# Nanobody substitutions against the toxin RelG

The target was RelG, a bacterial toxin, and the binder was a nanobody (VHH). All structures and binding outcomes described here were computed, and none was measured.

Target sequence: MAEYKVYFRESVEKDFSTIPKKDLQKILRRIAALPEDPRPQRHEKLTGQERYRIRQGRYRIVYSIQDKELTVWVVKVGHRKDIYR

Starting nanobody: EVQLVESGGGLVQPGRSLTLSCAASGFLSDNFVYGWYRQAPGKQRELVAAIADGRTKYADSVKGRFTISRDNAKNSIYLQMNSLRPEDTALYYCAKSILIRGLGRPYFLDLYWGQGTQVTVSS

A model of the two together, with the target as the first chain:
């Protein structure tokens, strides 16, 4: 079975630094499911192609999928009110 | 839900060897860092060894004596401990964390832990 590899954009390190450790662990567990199912049942496809959003509590995880390379790139993680910034 | 189960601990004499095993409930994944930690009474838990994506890392105190490995067919992580010393006495835990690729430096965040297996080294 082909498993996607997960990568994080460098800017996401700053996103992580603003998130309480307890919430960050839950967010990372949610991301850890993407390699086996990069388009989970409750995902949202965002405007423009190959950008996706999933939820973890009040946080949103934005990522892209490269099916040919079997990769997922996490591009932004933030509180619901901050995701548009 | 139990994801990691350690085994192989016991009482051994100094200078002897012991192999710890960690069975995962699912397939091993290249998106995770698997590691062994230990905690002696009254001390903080410390990293002993980690393996991720073909790379290994060891605490200075065990380098050259301990070897971490993984067996994908058996969904298991091992810690081979040679030349055991009394100071290696501790409760040993298996752990897994998501491998954070693409950031400026490695970032370990332990998401899952086993229950621990006791290693006692005494004459």
């Amino acid at each position: 079975m082909a498993e996607y590899k997960v990568y994080f954009r460098e800017s996401v390190e700053k996103d992580f630094s603003t998130i309480p450790k307890k919430d960050l662990q839950k967010i990372l567990r949610r991301i850890a499911a993407l390699p086996e199912d990069p388009r989970p049942q409750r995902h949202e496809k965002l405007t423009g192609q190959e950008r996706y959003r999933i939820r973890q509590g009040r946080y949103r995880i934005v990522y892209s999928i490269q099916d040919k390379e079997l990769t997922v790139w996490v591009v932004k993680v933030g509180h619901r009110k901050d995701i548009y910034r | 839900e139990v994801q990691l189960v350690e085994s192989g601990g016991g009482l051994v004499q100094p200078g002897r060897s012991l192999t710890l095993s960690c069975a995962a409930s699912g397939f091993l994944s290249d998106n995770f860092v698997y590691g062994w930690y230990r905690q002696a009474p009254g001390k903080q838990r410390e990293l002993v060894a980690a393996i991720a994506d073909g790379r290994t890392k060891y605490a200075d105190s065990v380098k050259g004596r301990f070897t971490i490995s993984r067996d994908n067919a058996k969904n298991s992580i091992y810690l081979q401990m040679n030349s055991l010393r009394p100071e290696d006495t501790a409760l040993y835990y298996c752990a897994k964390s998501i491998l954070i690729r693409g950031l400026g430096r490695p970032y370990f965040l332990d998401l899952y832990w086993g229950q621990g297996t006791q290693v006692t080294v005494s004459s």

Residues are numbered sequentially along each chain, not by an antibody scheme. The site on RelG combined a strand (Lys5 to Phe8) with helical surfaces bearing acidic Glu10 and Glu13, nonpolar Phe16, Leu24, Leu28, Ile31 and Ala32, and polar Gln25 and Arg29. The starting nanobody met it through CDR1, including Asn31 and Phe32, and through CDR3, from Ile98 to Tyr112. Each step was built on the best design so far, called the current lead, and compared with it.

## CDR3 around target Phe8

Step 1. With L103G applied, predicted binding to the target was reduced. Binder Leu103 had rested against target Phe8, Glu10 and Glu13, whereas glycine kept no stable contact. The pose shifted, and binder Ile98 came away from target Ile31 and Ala32, suggesting that the leucine side chain helped seat the whole loop. The starting design remained the lead.

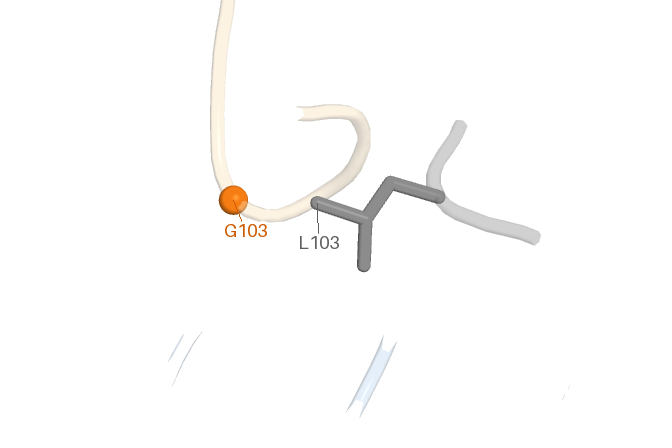
L103G, with the old binder laid onto the new pose, the old side chain gray and the new residue orange; target residues, blue in other close-ups, are too distant to be drawn. Each close-up shows one of several predicted models, with close polar atoms joined by dashes; a bond that most other predictions lack is treated as absent in the text.

Step 2. The modelled effect of S29R+L99I+I100F was strongly unfavorable for binding. In the lead, binder Ser29 hydrogen-bonded to target Glu3, Leu99 grazed target Val6 and Phe8, and Ile100 lay against that same phenylalanine. The variant could not be placed reliably on RelG, so no single substitution could be blamed, and none was kept.

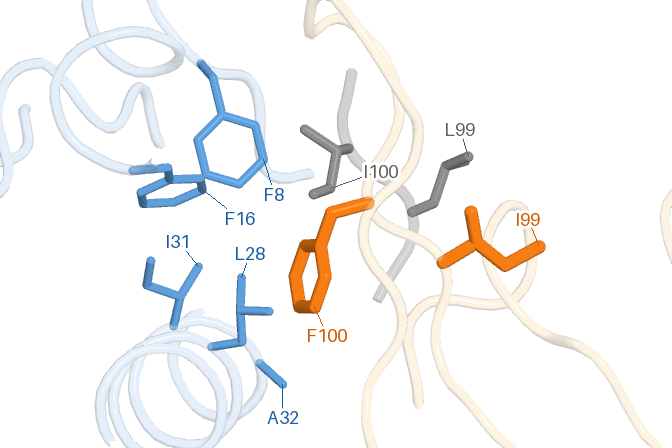
I100F and L99I, with target Phe8, Phe16, Leu28, Ile31 and Ala32.

Step 3. The I100L variant was predicted to engage the target more strongly than the current lead did. Both side chains packed against target Phe8, so the partner was unchanged. Leucine branches farther from the backbone than isoleucine, which may have let the same nonpolar bulk fit the ring better. Elsewhere in the new model, binder Leu103 reached target Phe16 and binder Arg105 paired with target Glu13, while binder Leu109 lost its steady contacts. I100L was carried forward.

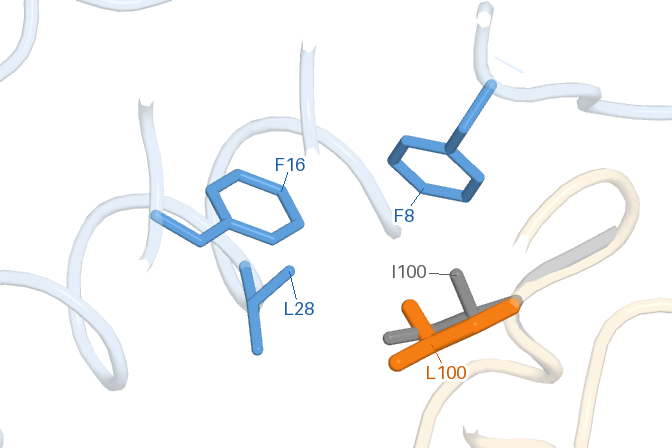
I100L, with target Phe8, Phe16 and Leu28.

## The target strand and its neighboring helices

Step 4. N31F+R101M+L103I severely compromised predicted affinity. Binder Asn31 had hydrogen-bonded to the backbone of target Tyr4 and Val6. Binder Arg101 had lain along target Lys5 and Tyr7, bonded to the Val6 backbone, and paired its own main chain with that of Phe8. No dependable pose emerged for the variant. Phenylalanine and methionine cannot reproduce those side-chain hydrogen bonds, a plausible cause, although reshaping binder Leu103 could also have contributed. The set was dropped.

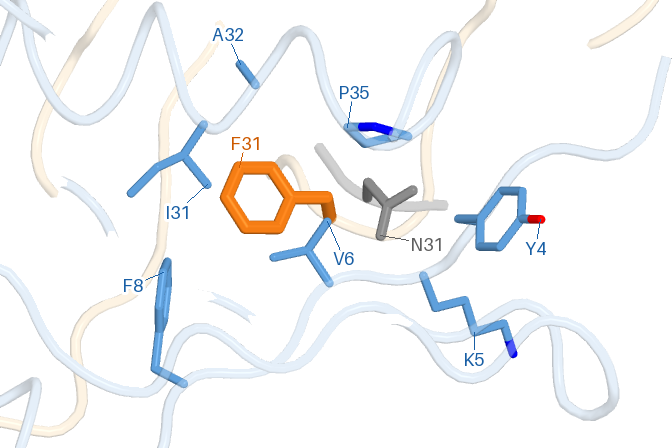
N31F, with target Tyr4, Lys5, Val6, Phe8 and Pro35 among the residues drawn.

Step 5. R101A+L103W+R105K probably impaired binding, according to the model. Binder Ala101 gave up the strand and only brushed target Glu13. Trp103 held none of the leucine's contacts, and Lys105, though still positive, lost the salt bridge to target Glu13. The pose shifted, bringing binder Leu100 against target Glu13 and Phe16 and drawing binder Ile98 off target Ile31 and Ala32. The new contacts apparently did not repay the losses, and the lead stood.

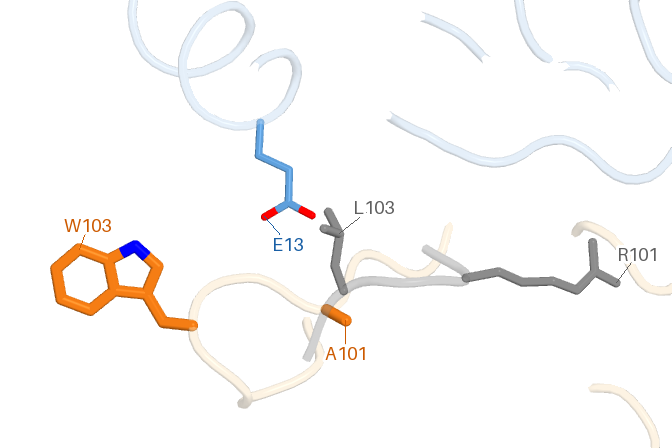
R101A and L103W near target Glu13, with the old binder laid onto the new pose.

Step 6. With R105L+F108Y+L111P applied, binding was expected to be maintained. Binder Leu105 still touched target Glu13, without a salt bridge. Tyr108 lost the phenylalanine's contact with target Leu28, and Pro111 lost both the packing against target Gln25, Leu28 and Arg29 and a main-chain hydrogen bond to Arg29. The contacts did not explain why these losses cost so little. With no gain, the set was not adopted.

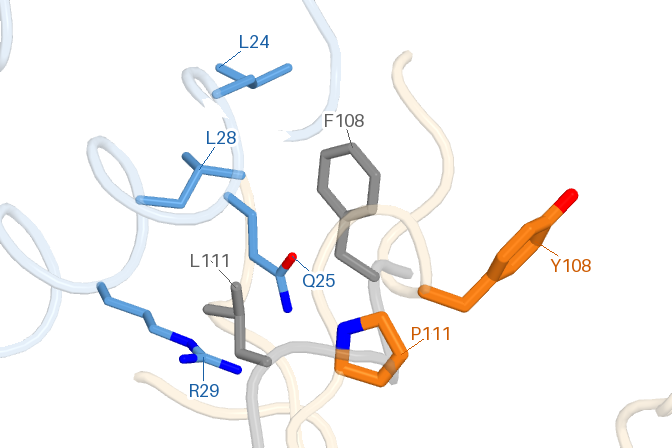
L111P and F108Y, with target Leu24, Gln25, Leu28 and Arg29.

Step 7. For R101W, the computed effect on binding was highly unfavorable. Binder Arg101 had spanned target Lys5 to Phe8, but the tryptophan variant found no credible pose. Arginine offers a flexible stem for packing and a tip rich in hydrogen-bond donors, and a rigid indole presumably could not follow the strand in the same way. Arg101 stayed.

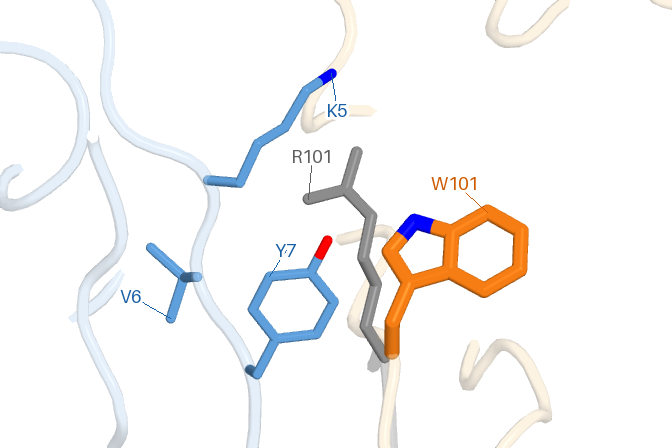
R101W, with target Lys5, Val6 and Tyr7.

Step 8. The L99V variant engaged the target far less strongly in the model than the current lead did. Binder Leu99 had only skimmed target Val6 and Phe8, yet valine left the complex without a reliable pose. Direct contacts did not account for this. A residue branched at the beta carbon may have disturbed the shape of CDR3, which would also fit the isoleucine in step 2. Leu99 was retained.

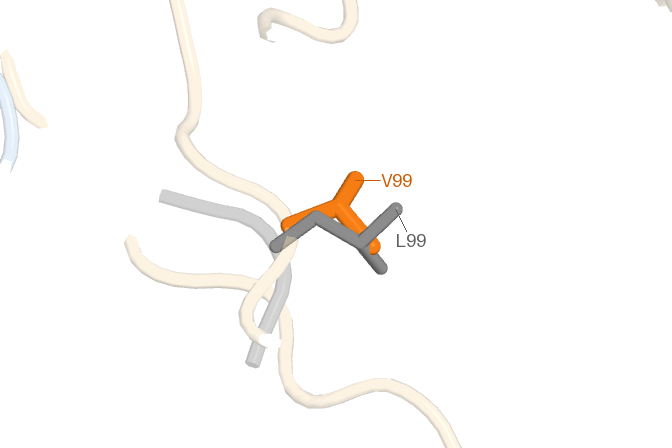
L99V, with no target residue near enough to be drawn.

## Target Glu13 and the helix around target Leu28

Step 9. R105H spared predicted affinity for the target. The packing and salt bridge between binder Arg105 and target Glu13 gave way to a hydrogen bond from histidine. Together with step 6, this suggested that position 105 did not need a positive charge, perhaps because water competes well for surface ion pairs. The lead was unchanged.

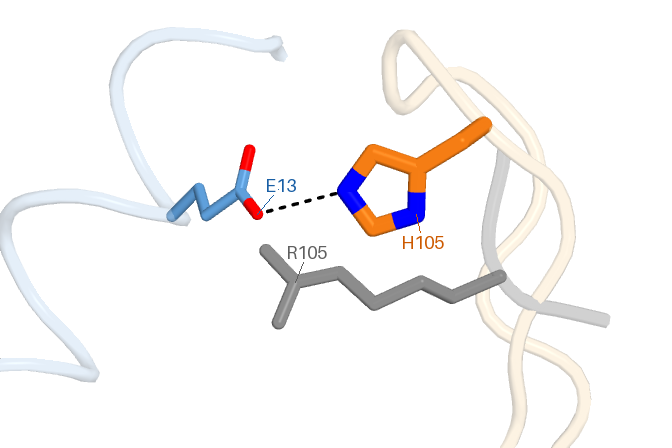
R105H beside target Glu13, with the old binder laid onto the new pose.

Step 10. F32S+G102D+L103N was predicted to impair binding greatly. Binder Phe32 had covered target Ala32, Gly102 had lightly touched target Phe8 and Glu10, and Leu103 had sat among target Phe8, Glu10, Glu13 and Phe16. The variant had no trustworthy placement. It traded nonpolar side chains for polar ones and put an acid near target Glu10, and any of these changes could have been costly. All were discarded.

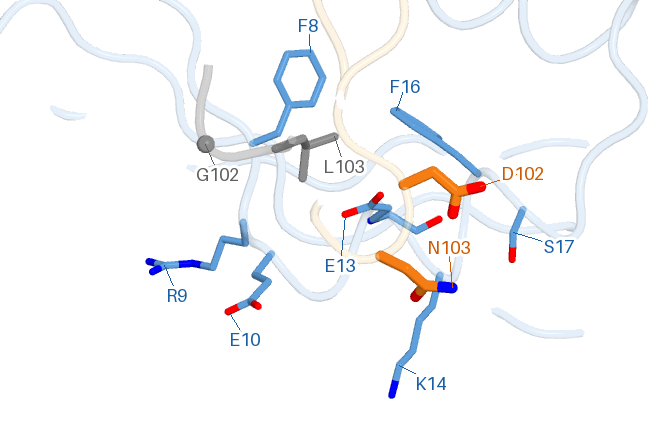
L103N and G102D, with the variant laid onto the earlier design's pose near target residues including Phe8, Glu10, Glu13 and Phe16.

Step 11. With L28I+R105L+L111P applied, modelled binding stayed about level. The binder's own position 28, in CDR1, made no lasting target contact as either residue. Leu105 again leaned on target Glu13, and Pro111 again let go of the helix, while binder Asp110 picked up a contact with target Gln25. Leu111 thus looked replaceable in this background, although proline was never tried alone. Nothing was carried forward.

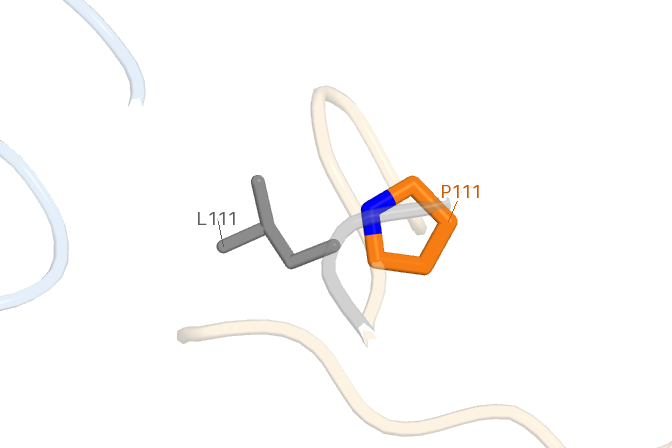
L111P, with the old binder laid onto the new pose and no target residue close enough to be drawn.

Step 12. The predicted effect of R105S+Y107S+L109Y was favorable for binding. Binder Leu109 had no steady contact in the lead, whereas Tyr109 lay across target Leu24, Gln25 and Leu28. Ser105 gave up the salt bridge, but its backbone and that of binder Gly104 now hydrogen-bonded to target Glu13. Position 107 had no stable partner before or after, and binder Ile98 lost touch with target Ile31.

A broad aromatic ring suits a leucine-bearing helix face, and a small serine may have let the main chain approach the glutamate. Neither explanation was tested separately. The substitutions entered the lead together.

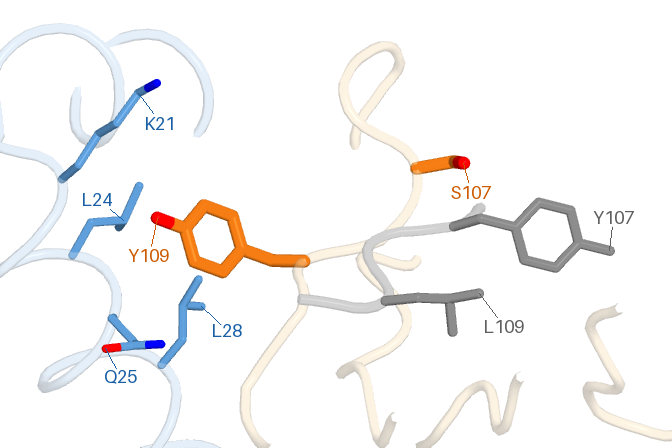
L109Y and Y107S, with the old binder laid onto the new pose and target Lys21, Leu24, Gln25 and Leu28 drawn.

## CDR1 and CDR3 across strand and helix

Step 13. The R101A variant was computed to engage the target much less strongly than the current lead did. Alanine kept none of the arginine's contacts with target Lys5 to Phe8. The losses spread, as binder Ile98 left target Ala32, Leu103 left target Phe16, and Gly104 lost its bond to target Glu13. New contacts from binder Asp30 to target Lys5 and from Leu100 to target Phe16 did not compensate. Arg101 therefore appeared to anchor the loop despite lying near the like charge of target Lys5, and it was kept.

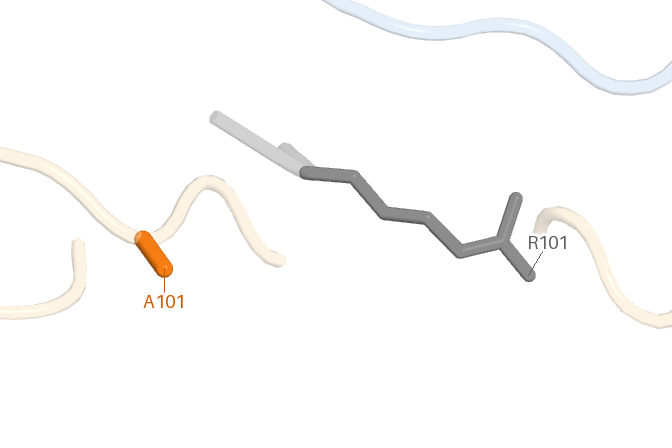
R101A, with the old binder laid onto the new pose and no target residue within drawing range.

Step 14. N31V sharply compromised modelled affinity. Binder Asn31 had bonded to the backbone of target Tyr4 and Val6 and rested on target Pro35. Valine instead packed against target Val6, and the nanobody adopted a different pose. Since valine is similar in size but has no amide, the lost hydrogen bonds were the likely cause. The lead kept Asn31.

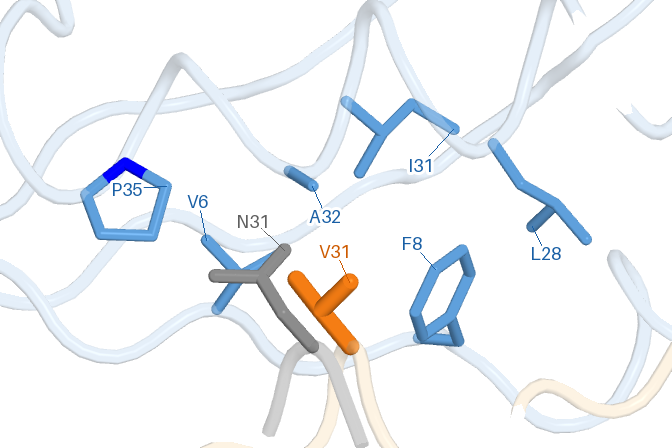
N31V, with the old binder laid onto the new pose among target Val6, Phe8, Leu28, Ile31, Ala32 and Pro35.

Step 15. L99V+Y109R+L111F probably impaired binding by a wide margin, judging from the prediction. Binder Tyr109 and Leu111 had together covered target Leu24, Gln25, Leu28 and Arg29, but the variant yielded no convincing complex. L99V alone had been enough for a similar result in step 8, so this step said little about Arg109 or Phe111. The set was rejected.

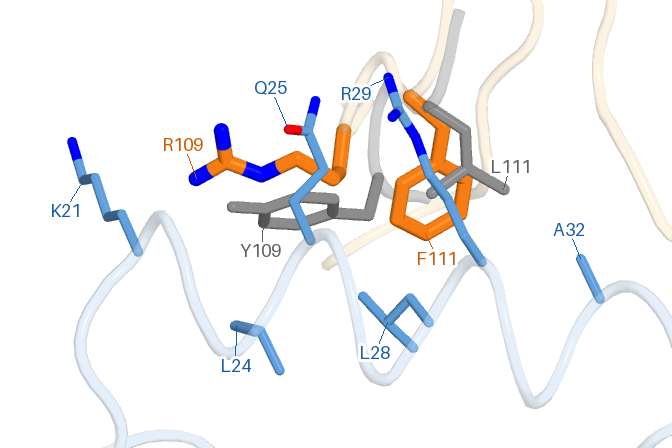
L111F and Y109R, with the variant laid onto the earlier design's pose near target residues including Leu24, Gln25, Leu28 and Arg29.

Step 16. With N31W+G102V+L111E applied, expected binding was greatly reduced, and no pose could be assigned with confidence. Tryptophan replaced the small amide that bonded to the target strand, valine added bulk where glycine passed target Phe8 and Glu10, and glutamate put a charge where leucine had met target Leu28 and Arg29. Losing binder Asn31 may have sufficed, given step 14, but the effects were not separated. The lead stood.

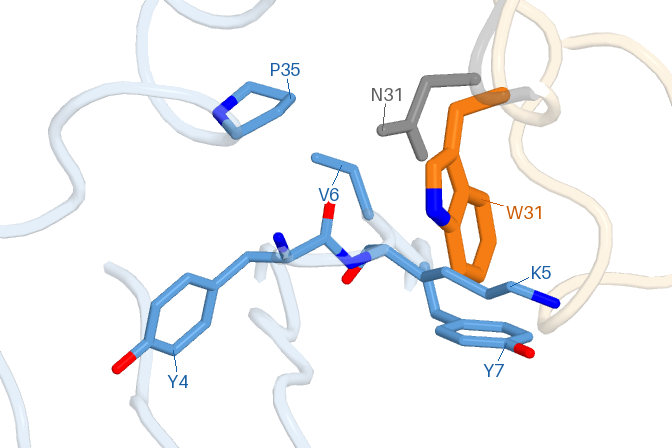
N31W, with the variant laid onto the earlier design's pose beside target Tyr4, Lys5, Val6, Tyr7 and Pro35.

## CDR2

Step 17. R55S probably made no difference to predicted binding. Neither arginine nor serine at this binder position held a contact with RelG, consistent with a residue outside the interface. The substitution was not kept.

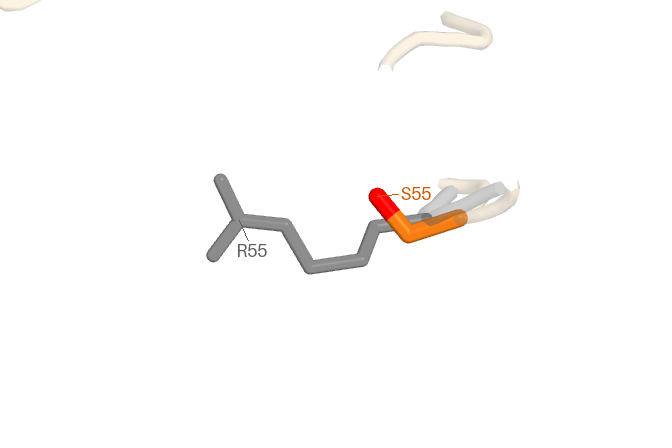
R55S, with no target residue close enough to appear.

## The interface as a whole

The best design was the lead from step 12, carrying I100L+R105S+Y107S+L109Y. It was predicted to bind far better than the starting nanobody, and its interface was modelled with confidence.

Final nanobody: EVQLVESGGGLVQPGRSLTLSCAASGFLSDNFVYGWYRQAPGKQRELVAAIADGRTKYADSVKGRFTISRDNAKNSIYLQMNSLRPEDTALYYCAKSILLRGLGSPSFYDLYWGQGTQVTVSS

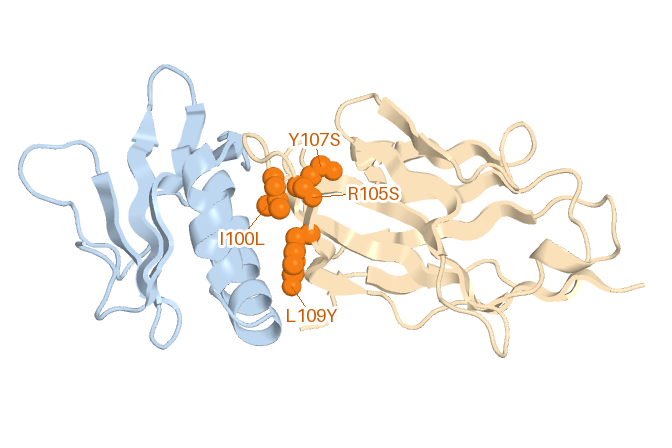
The whole final complex, with RelG pale blue, the nanobody pale orange and the side chains that differ from the start as orange spheres.

The predictions favored a binder that met the target strand with polar side chains: asparagine at 31 for the backbone of target Tyr4 and Val6, and arginine at 101 to lie along the strand and bond to it. Around target Phe8 they favored leucine at binder positions 100 and 103, with leucine also at 99, possibly for loop shape. Binder Phe32, Ile98, Tyr109, Leu111 and Tyr112 covered the target helix from Leu24 to Ala32 with aliphatic and aromatic groups, though none was tested alone.

Position 105 was permissive, and the best design held target Glu13 through the backbone of binder Gly104 and Ser105, with no salt bridge from that position. The changes to avoid, by these predictions, were nonpolar replacements for binder Asn31 or Arg101, beta-branching at 99, and removal of the side chain at 103.